Target, a bacterial Ig-like domain-containing protein from Pseudomonas: MSVDKNAVPAITSVKDDQGSEIPNGGATTATSVQLNGLAGAGENVQILDGVVVRGQVVATAAGHWALSLTGLTRAPHSITARGEAGFSPARTFTVIAGK

Starting nanobody (VHH): EVQLVESGGGLVQAGGSLRLSCAASGFTVGSRLMDWYRQAPGKQRVVVASISPESLLLYSNSVKGRFTISRDNAKNTVYLQMNSLKPEDTAVYYCAALYVTPDGELAEYWGQGTQVTVSS

A model of the two together, with the target as the first chain:
Amino acid sequence: MSVDKNAVPAITSVKDDQGSEIPNGGATTATSVQLNGLAGAGENVQILDGVVVRGQVVATAAGHWALSLTGLTRAPHSITARGEAGFSPARTFTVIAGK
Amino acid sequence: EVQLVESGGGLVQAGGSLRLSCAASGFTVGSRLMDWYRQAPGKQRVVVASISPESLLLYSNSVKGRFTISRDNAKNTVYLQMNSLKPEDTAVYYCAALYVTPDGELAEYWGQGTQVTVSS
């Protein structure tokens, strides 16, 4: 019988450089984004783009975390957050050329 | 074919040390996120340490300051140095390597595990 039931982290928003939400599967011309999410209080969270670790953060006592990603290439991106119990659902978006 | 083989587990008294090894084949350990997980009896498997290709290190709060993850690219091996061991560290320890499935999802290759038992 399972003894521990930790939730995986969540990615709750992805905002472009103007503060607008980029929906899952959406597109942006921004090469930097602000990520926000949830995890256990004080939990260490890795942030990945595909298989590449882009950073790590510690969730607050209220269970919130945030990370800015910069230097995003013109490509599809698949962002996940990993805590002790595993990986969040992916949050995806595509960086396209600006007009 | 990807394989991961853990070794170095055993029985040790509280306060002691062990060094676990994870020998990899079929890929280079420096090219992937490499993890150590543990699974204590009756509990789910959880990550305790992680090393990225860029040498970004992560530790769970329960092992921080006591465990050290490292790798030796020449031997294609990842290590977990476990110091100041406690009975609570008793678990099967697994090495894992991150990959992306054809569906675009994250998954890990797993070793068979090595038992660590810490007696009081």

The site spans target strand residues including N44, Q46, V53, Q56, T80 and R82, and loop residues such as V51, E84 and F87. The nanobody's CDR2 lies along target N44, Q46 and Q56, its CDR1 meets V53 and R82, and its CDR3 covers V51, T80 and F87, with further contacts from the framework. Numbering is sequential along each chain, not by an antibody scheme, and all replacements are in the binder. Every structure and binding effect here is computed rather than measured.

L106→H alters a CDR3 leucine that rests against target T80 and F87. Owing to this replacement, the complex is predicted to weaken. The mutant has no reliable pose, so the cost of putting a polar ring on this largely nonpolar patch is only an inference.

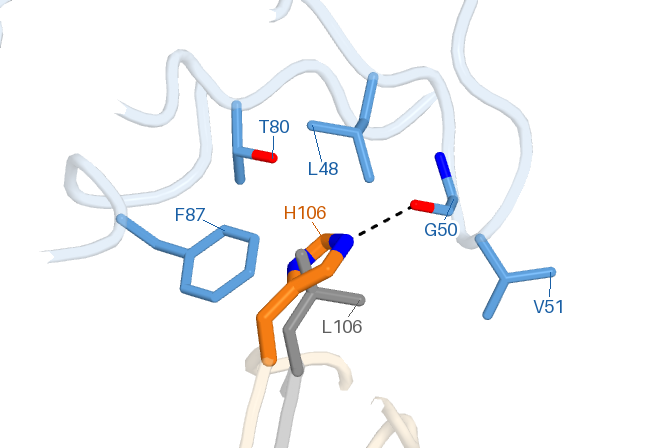
L106→H near target V51, T80 and F87, with the old side chain gray, the new one orange and target residues blue. These views use one predicted model apiece and draw its polar contacts as dashes; the text follows the consensus of the predictions, so the two can differ.

L56→V shortens a CDR2 side chain lying against target V53 and Q56. For this mutant, predicted affinity stays about level, and the starting design remains the current lead. Valine only grazes both residues, which suggests that close packing here contributes little.

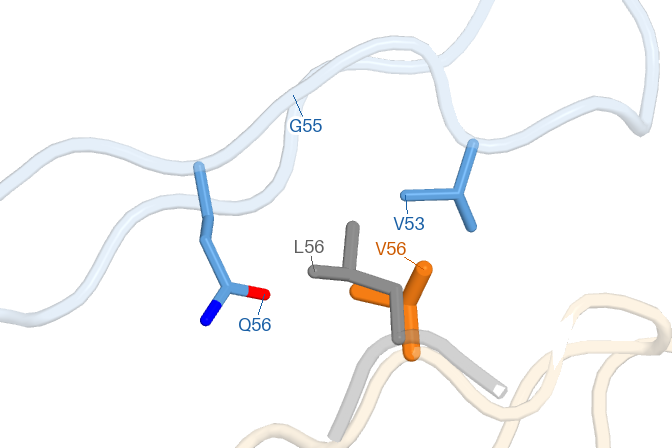
L56→V beside target V53, G55 and Q56.

L58→F puts an aromatic ring in CDR2, where leucine contacts target N44, Q46 and Q56. The predicted effect on affinity is highly beneficial, and the mutant becomes the current lead. Phenylalanine keeps those contacts and adds target V45, probably because its broad face covers the strand more fully. Elsewhere, binder Q44 gains a hydrogen bond to the backbone of target N6, while binder L56 loses contact with target Q56.

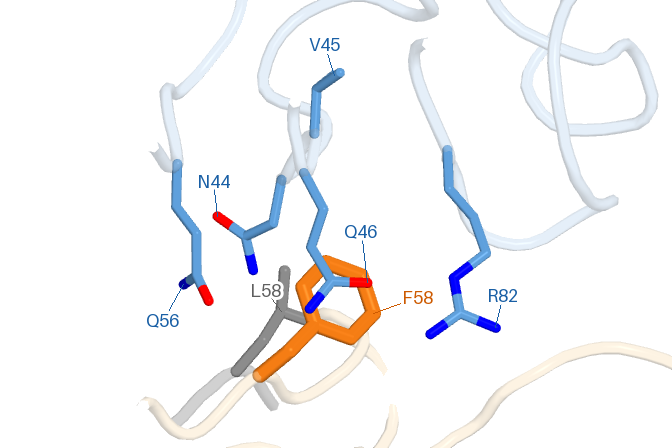
L58→F with target N44, V45, Q46 and Q56.

F58→S swaps that ring, which spans target N44, V45, Q46 and Q56, for a small polar group. Modelled binding is greatly diminished. Serine reaches only target Q46, and the bond from binder Q44 to target N6 disappears. Lost coverage of the strand is the likely cause.

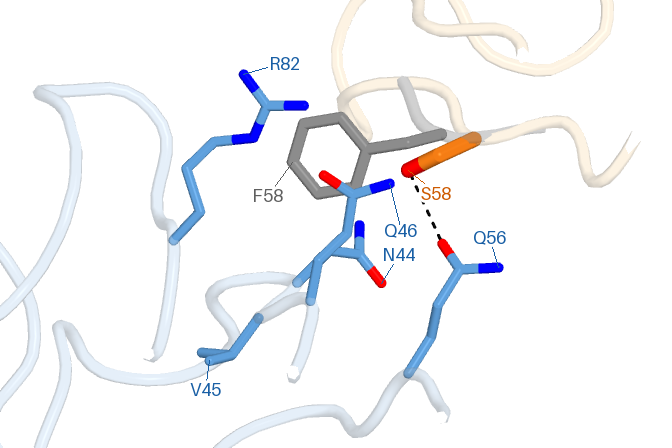
F58→S with target N44, V45, Q46 and Q56.

T28→A changes a CDR1 residue with no consistent target contact. There is reason to expect that it makes binding neither stronger nor weaker, and it is not kept. Alanine likewise stays clear of the target.

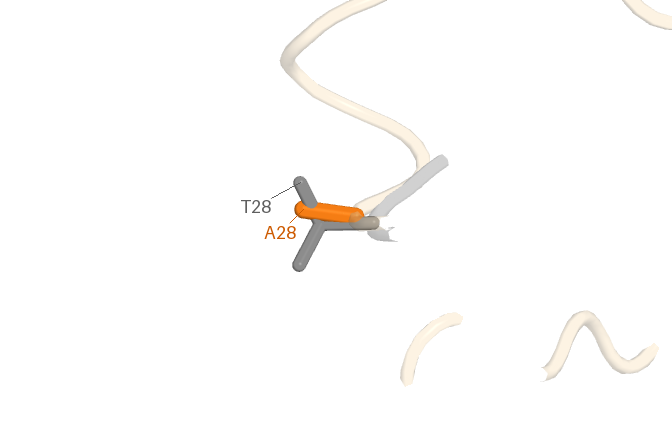
T28→A, with no target residue close enough to draw.

V100→L lengthens a CDR3 side chain that only brushes target V51. With this replacement, the complex is predicted to strengthen, and the mutant becomes the current lead. Binder L100 and L106 both now press on V51, although the bond from binder Q44 to target N6 is lost. Better enclosure of the nonpolar valine may explain the gain.

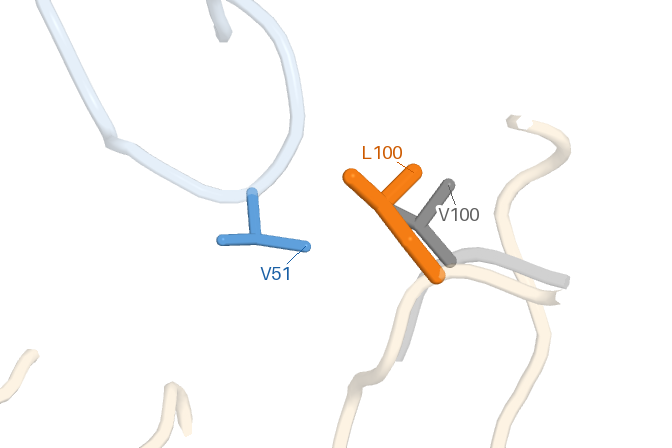
V100→L next to target V51.

L33→Y enlarges the CDR1 residue that sits on target V53. For this mutant, predicted affinity falls sharply relative to the current lead. No dependable pose emerges, but one possibility is that the space suits an aliphatic side chain and not a long ring with a polar tip.

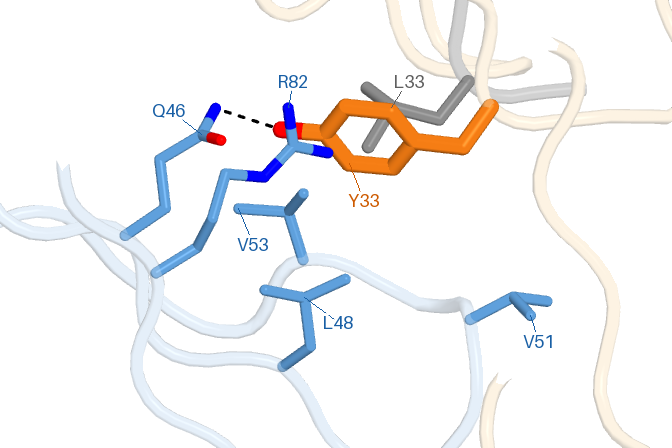
L33→Y among target Q46, L48, V51, V53 and R82.

F58→H places a smaller, polar ring where phenylalanine covers target N44, V45, Q46 and Q56. The expected effect on affinity is severely detrimental. The binder cannot be placed with confidence, so its contacts are unknown, but a flat ring alone seems insufficient here.

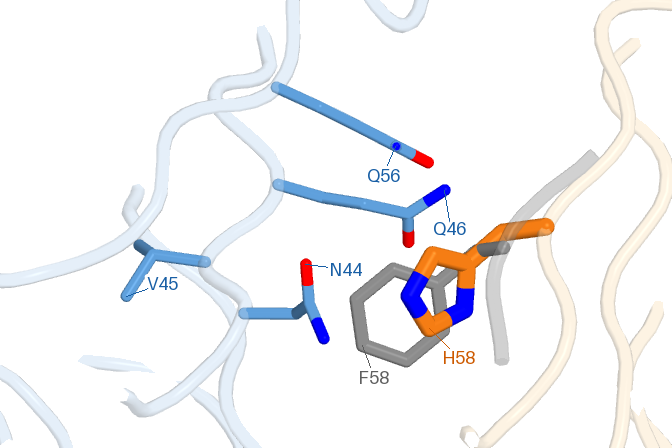
F58→H with target N44, V45, Q46 and Q56.

Here L56→F/F58→Y is examined, changing the leucine on target V53 and Q56 and the ring on target N44, V45, Q46 and Q56. Predicted binding is diminished. Binder F56 retains only V53, while Y58 contacts N44 and Q46 and hydrogen-bonds to the N44 backbone. Binder S52 also closes on target V53. These gains apparently fail to offset the packing lost at V45 and Q56, though neither replacement can be blamed alone.

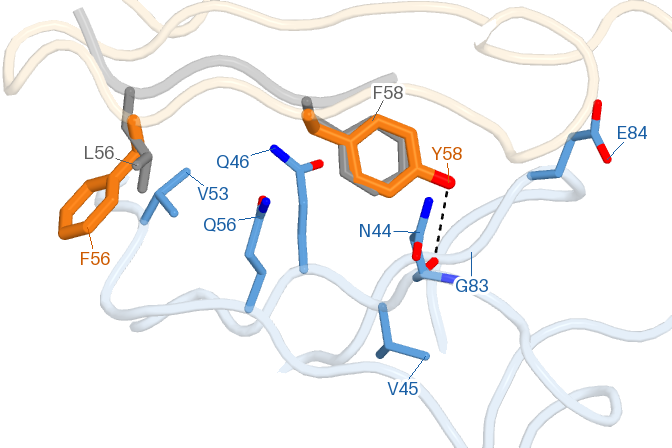
L56→F/F58→Y near target N44, V45, Q46, V53 and Q56.

L33→Q/S52→N introduces amides around target V53, which binder L33 contacts firmly and S52, in CDR2, only lightly. There is reason to expect much weaker binding. No trustworthy pose results. Polar groups are plausibly poor partners for a valine, but their separate effects are unresolved.

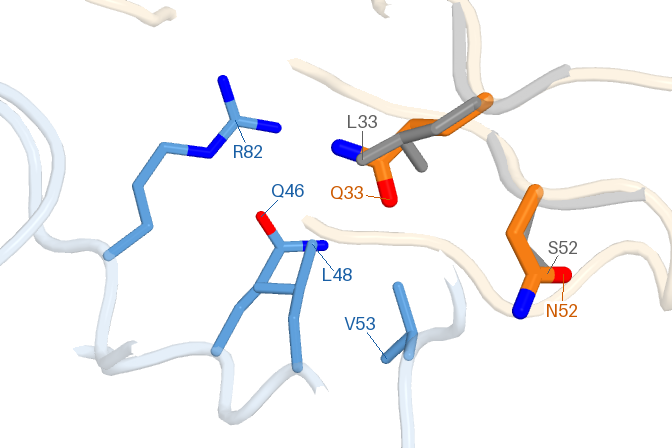
L33→Q/S52→N laid onto the earlier design's pose, with target Q46, L48, V53 and R82.

L100→F puts a ring in place of the leucine against target V51. Owing to this replacement, the modelled complex weakens greatly. Phenylalanine keeps V51 and adds target G50, so the contacts do not explain the drop. Its rigid bulk may fit awkwardly against this loop.

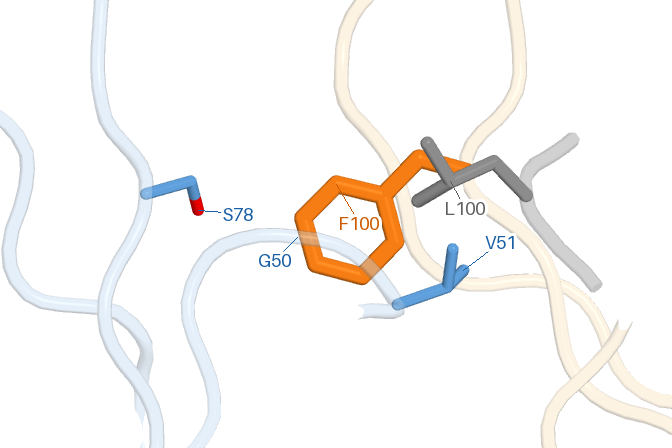
L100→F beside target G50, V51 and S78.

P53→T/E108→H changes a CDR2 proline with no lasting target contact and a CDR3 glutamate that, in the current lead, only skims target R82 and F87. For this mutant, predicted affinity rises, and both replacements are carried forward. Binder H108 settles against F87 and binder S52 against target V53, while T53 stays off the target. Ring-on-ring packing may help, as may a CDR2 backbone freed from proline, and the two cannot be separated.

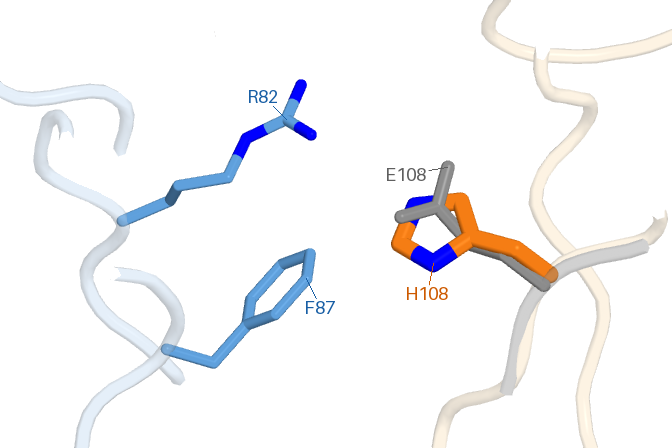
E108→H with target R82 and F87.

D35→Q/L106→H alters the CDR1 aspartate salt-bridged to target R82 and the leucine on target V51, T80 and F87. The computed effect on affinity is strongly detrimental. Binder Q35 keeps only a hydrogen bond to R82. Binder H106 holds T80 and F87 and bonds to the target G50 backbone, but leaves V51. Binder H108 loses F87, while binder S50 and L56 gain target R82 and G55 respectively. Lost charge pairing and nonpolar packing could both contribute.

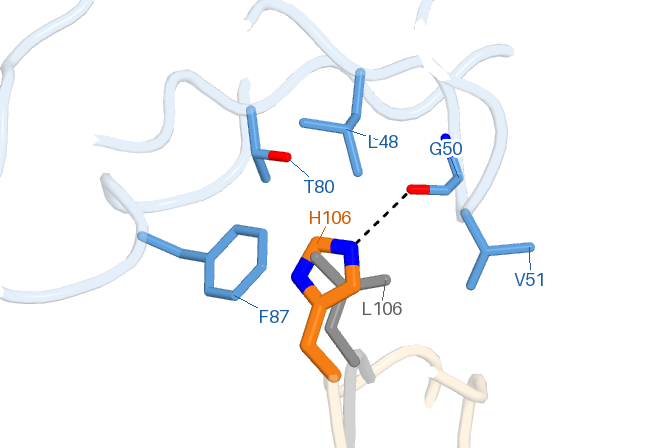
L106→H among target G50, V51, T80 and F87.

Here L57→V is examined, at a CDR2 residue whose backbone hydrogen-bonds to target Q56. Predicted binding is essentially unaffected, and the current lead stands. Valine makes the same bond, as expected for an interaction that does not use the side chain.

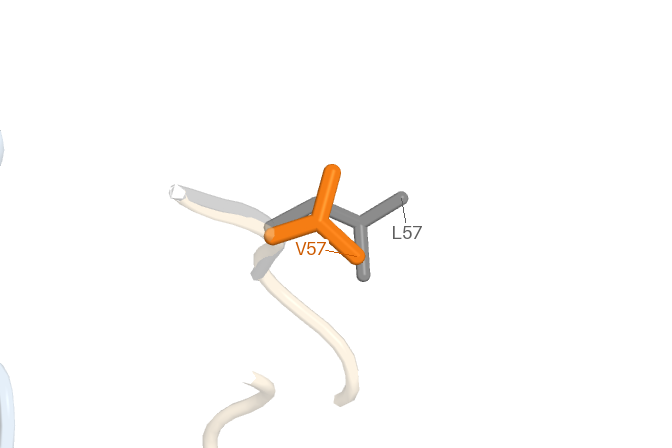
L57→V, with no target residue near enough to appear.

L100→T sets a small polar residue where leucine meets target V51. There is reason to expect little change in binding, and leucine stays. Threonine makes only glancing contact with V51, much as valine does, so that contact alone seems not to account for leucine's earlier advantage.

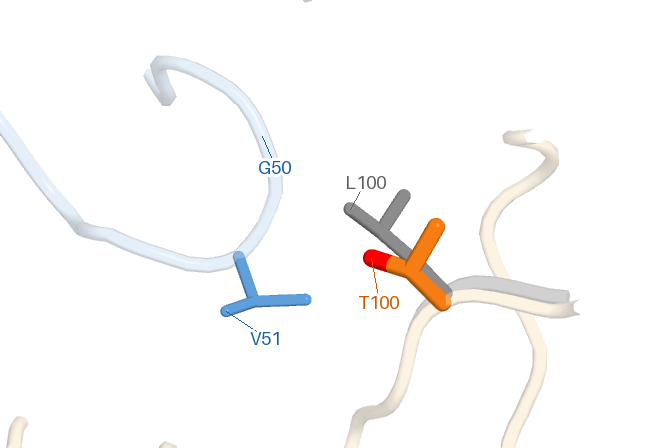
L100→T beside target G50 and V51.

L33→D/L100→F replaces the leucines lying on target V53 and V51 respectively. Owing to the pair, the complex is predicted to weaken greatly, and no reliable pose is found. A carboxylate beside V53 is probably unfavorable, but L100→F is damaging by itself, so the aspartate's share is unknown.

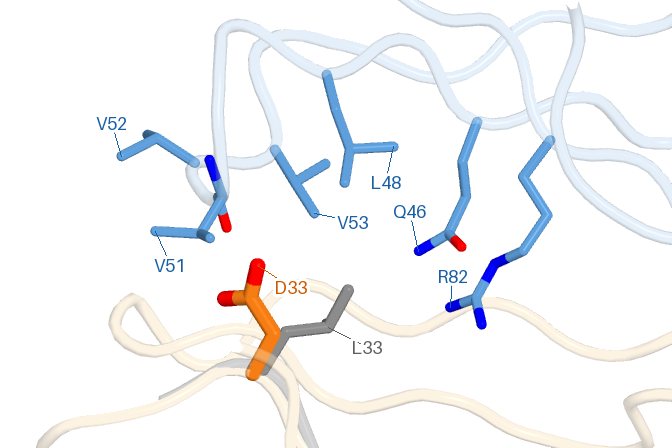
L33→D laid onto the earlier design's pose, with target Q46, L48, V51, V53 and R82.

F58→A/L106→I removes the ring over target N44, V45, Q46 and Q56 and reshapes the side chain on target V51, T80 and F87. For this mutant, predicted affinity falls. Alanine retains only Q46, isoleucine retains only F87, and binder H108 loses F87. A new hydrogen bond from binder K64 to target N44 and contact between binder L100 and target G50 apparently cannot make up for the thinner packing.

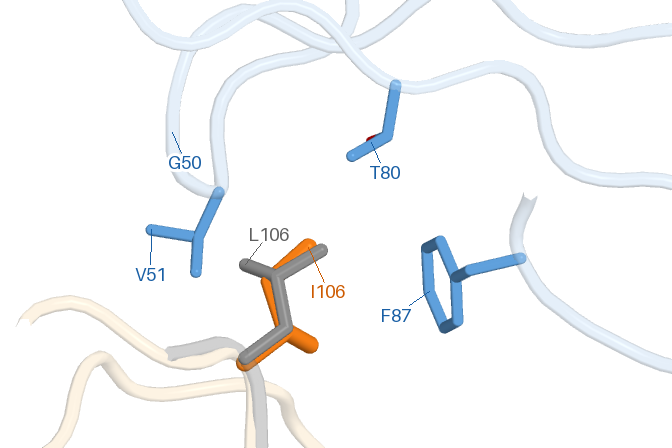
L106→I with target G50, V51, T80 and F87.

L56→W/L98→R changes the leucine on target Q56 and a CDR3 leucine against target V51 and F87. The expected effect on affinity is highly detrimental. The pose is too uncertain to read. Burying a charge among nonpolar residues is a plausible cause, though tryptophan's bulk may also matter.

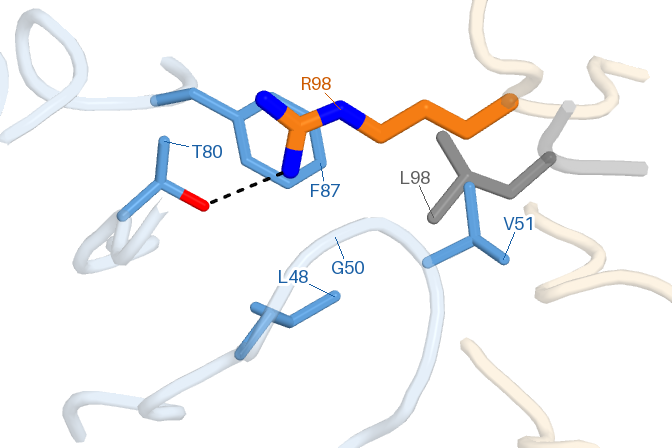
L98→R among target L48, V51, T80 and F87.

D35→E lengthens the acidic side chain paired with target R82. Modelled binding is diminished by it. The salt bridge survives, but binder V46 loses its packing on target E84, binder V47 its backbone bond to E84, and binder F58 its contact with target V45. Binder L56 and N61 gain contacts with target G55 and E84 respectively. The extra methylene seems to nudge the surrounding interface out of position.

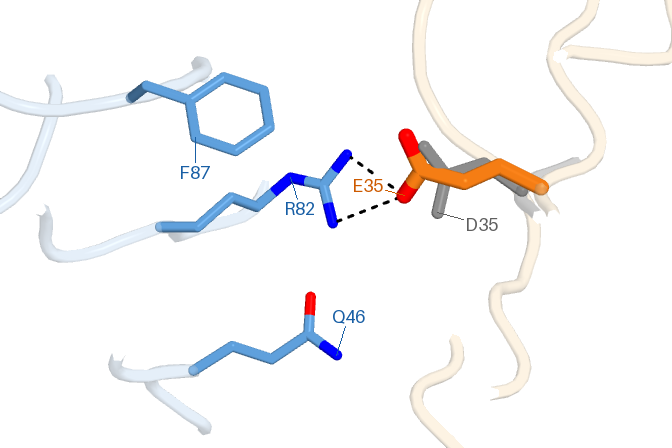
D35→E with target Q46, R82 and F87.

The best design overall carries P53→T/L58→F/V100→L/E108→H. It has a confidently modelled interface and is predicted to bind far better than the starting nanobody.

Final sequence: EVQLVESGGGLVQAGGSLRLSCAASGFTVGSRLMDWYRQAPGKQRVVVASISTESLLFYSNSVKGRFTISRDNAKNTVYLQMNSLKPEDTAVYYCAALYLTPDGELAHYWGQGTQVTVSS

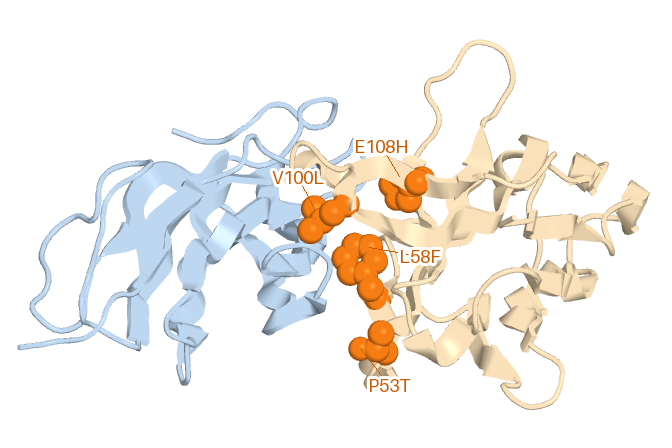
The whole final complex, with the target pale blue, the binder pale orange and the side chains that differ from the start as orange spheres.

The predictions most clearly favor phenylalanine at binder position 58, spread across target N44, V45, Q46 and Q56. They also favor leucine at 33 against target V53, and aspartate at 35 against target R82, where length appears to matter even when charge is kept. In CDR3, leucines at 98 and 106 cover the patch formed by target V51, T80 and F87. Leucine suits position 100, although threonine does about as well, and histidine at 108 is supported only together with threonine at 53. Hydrogen bonds from binder Y37, V47, S50, L57, Y59 and N61 complete the modelled interface, while positions 28, 56 and 57 tolerate the modest replacements tried.

The predictions argue against small or polar residues at binder position 58, tyrosine at 33, phenylalanine at 100, histidine at 106 and glutamate at 35. Paired replacements also cast doubt on amides or acids near target V53 and on a charge at binder position 98. On this target, well-fitted nonpolar side chains around a short salt bridge appear to count for more than added bulk or extra hydrogen bonds.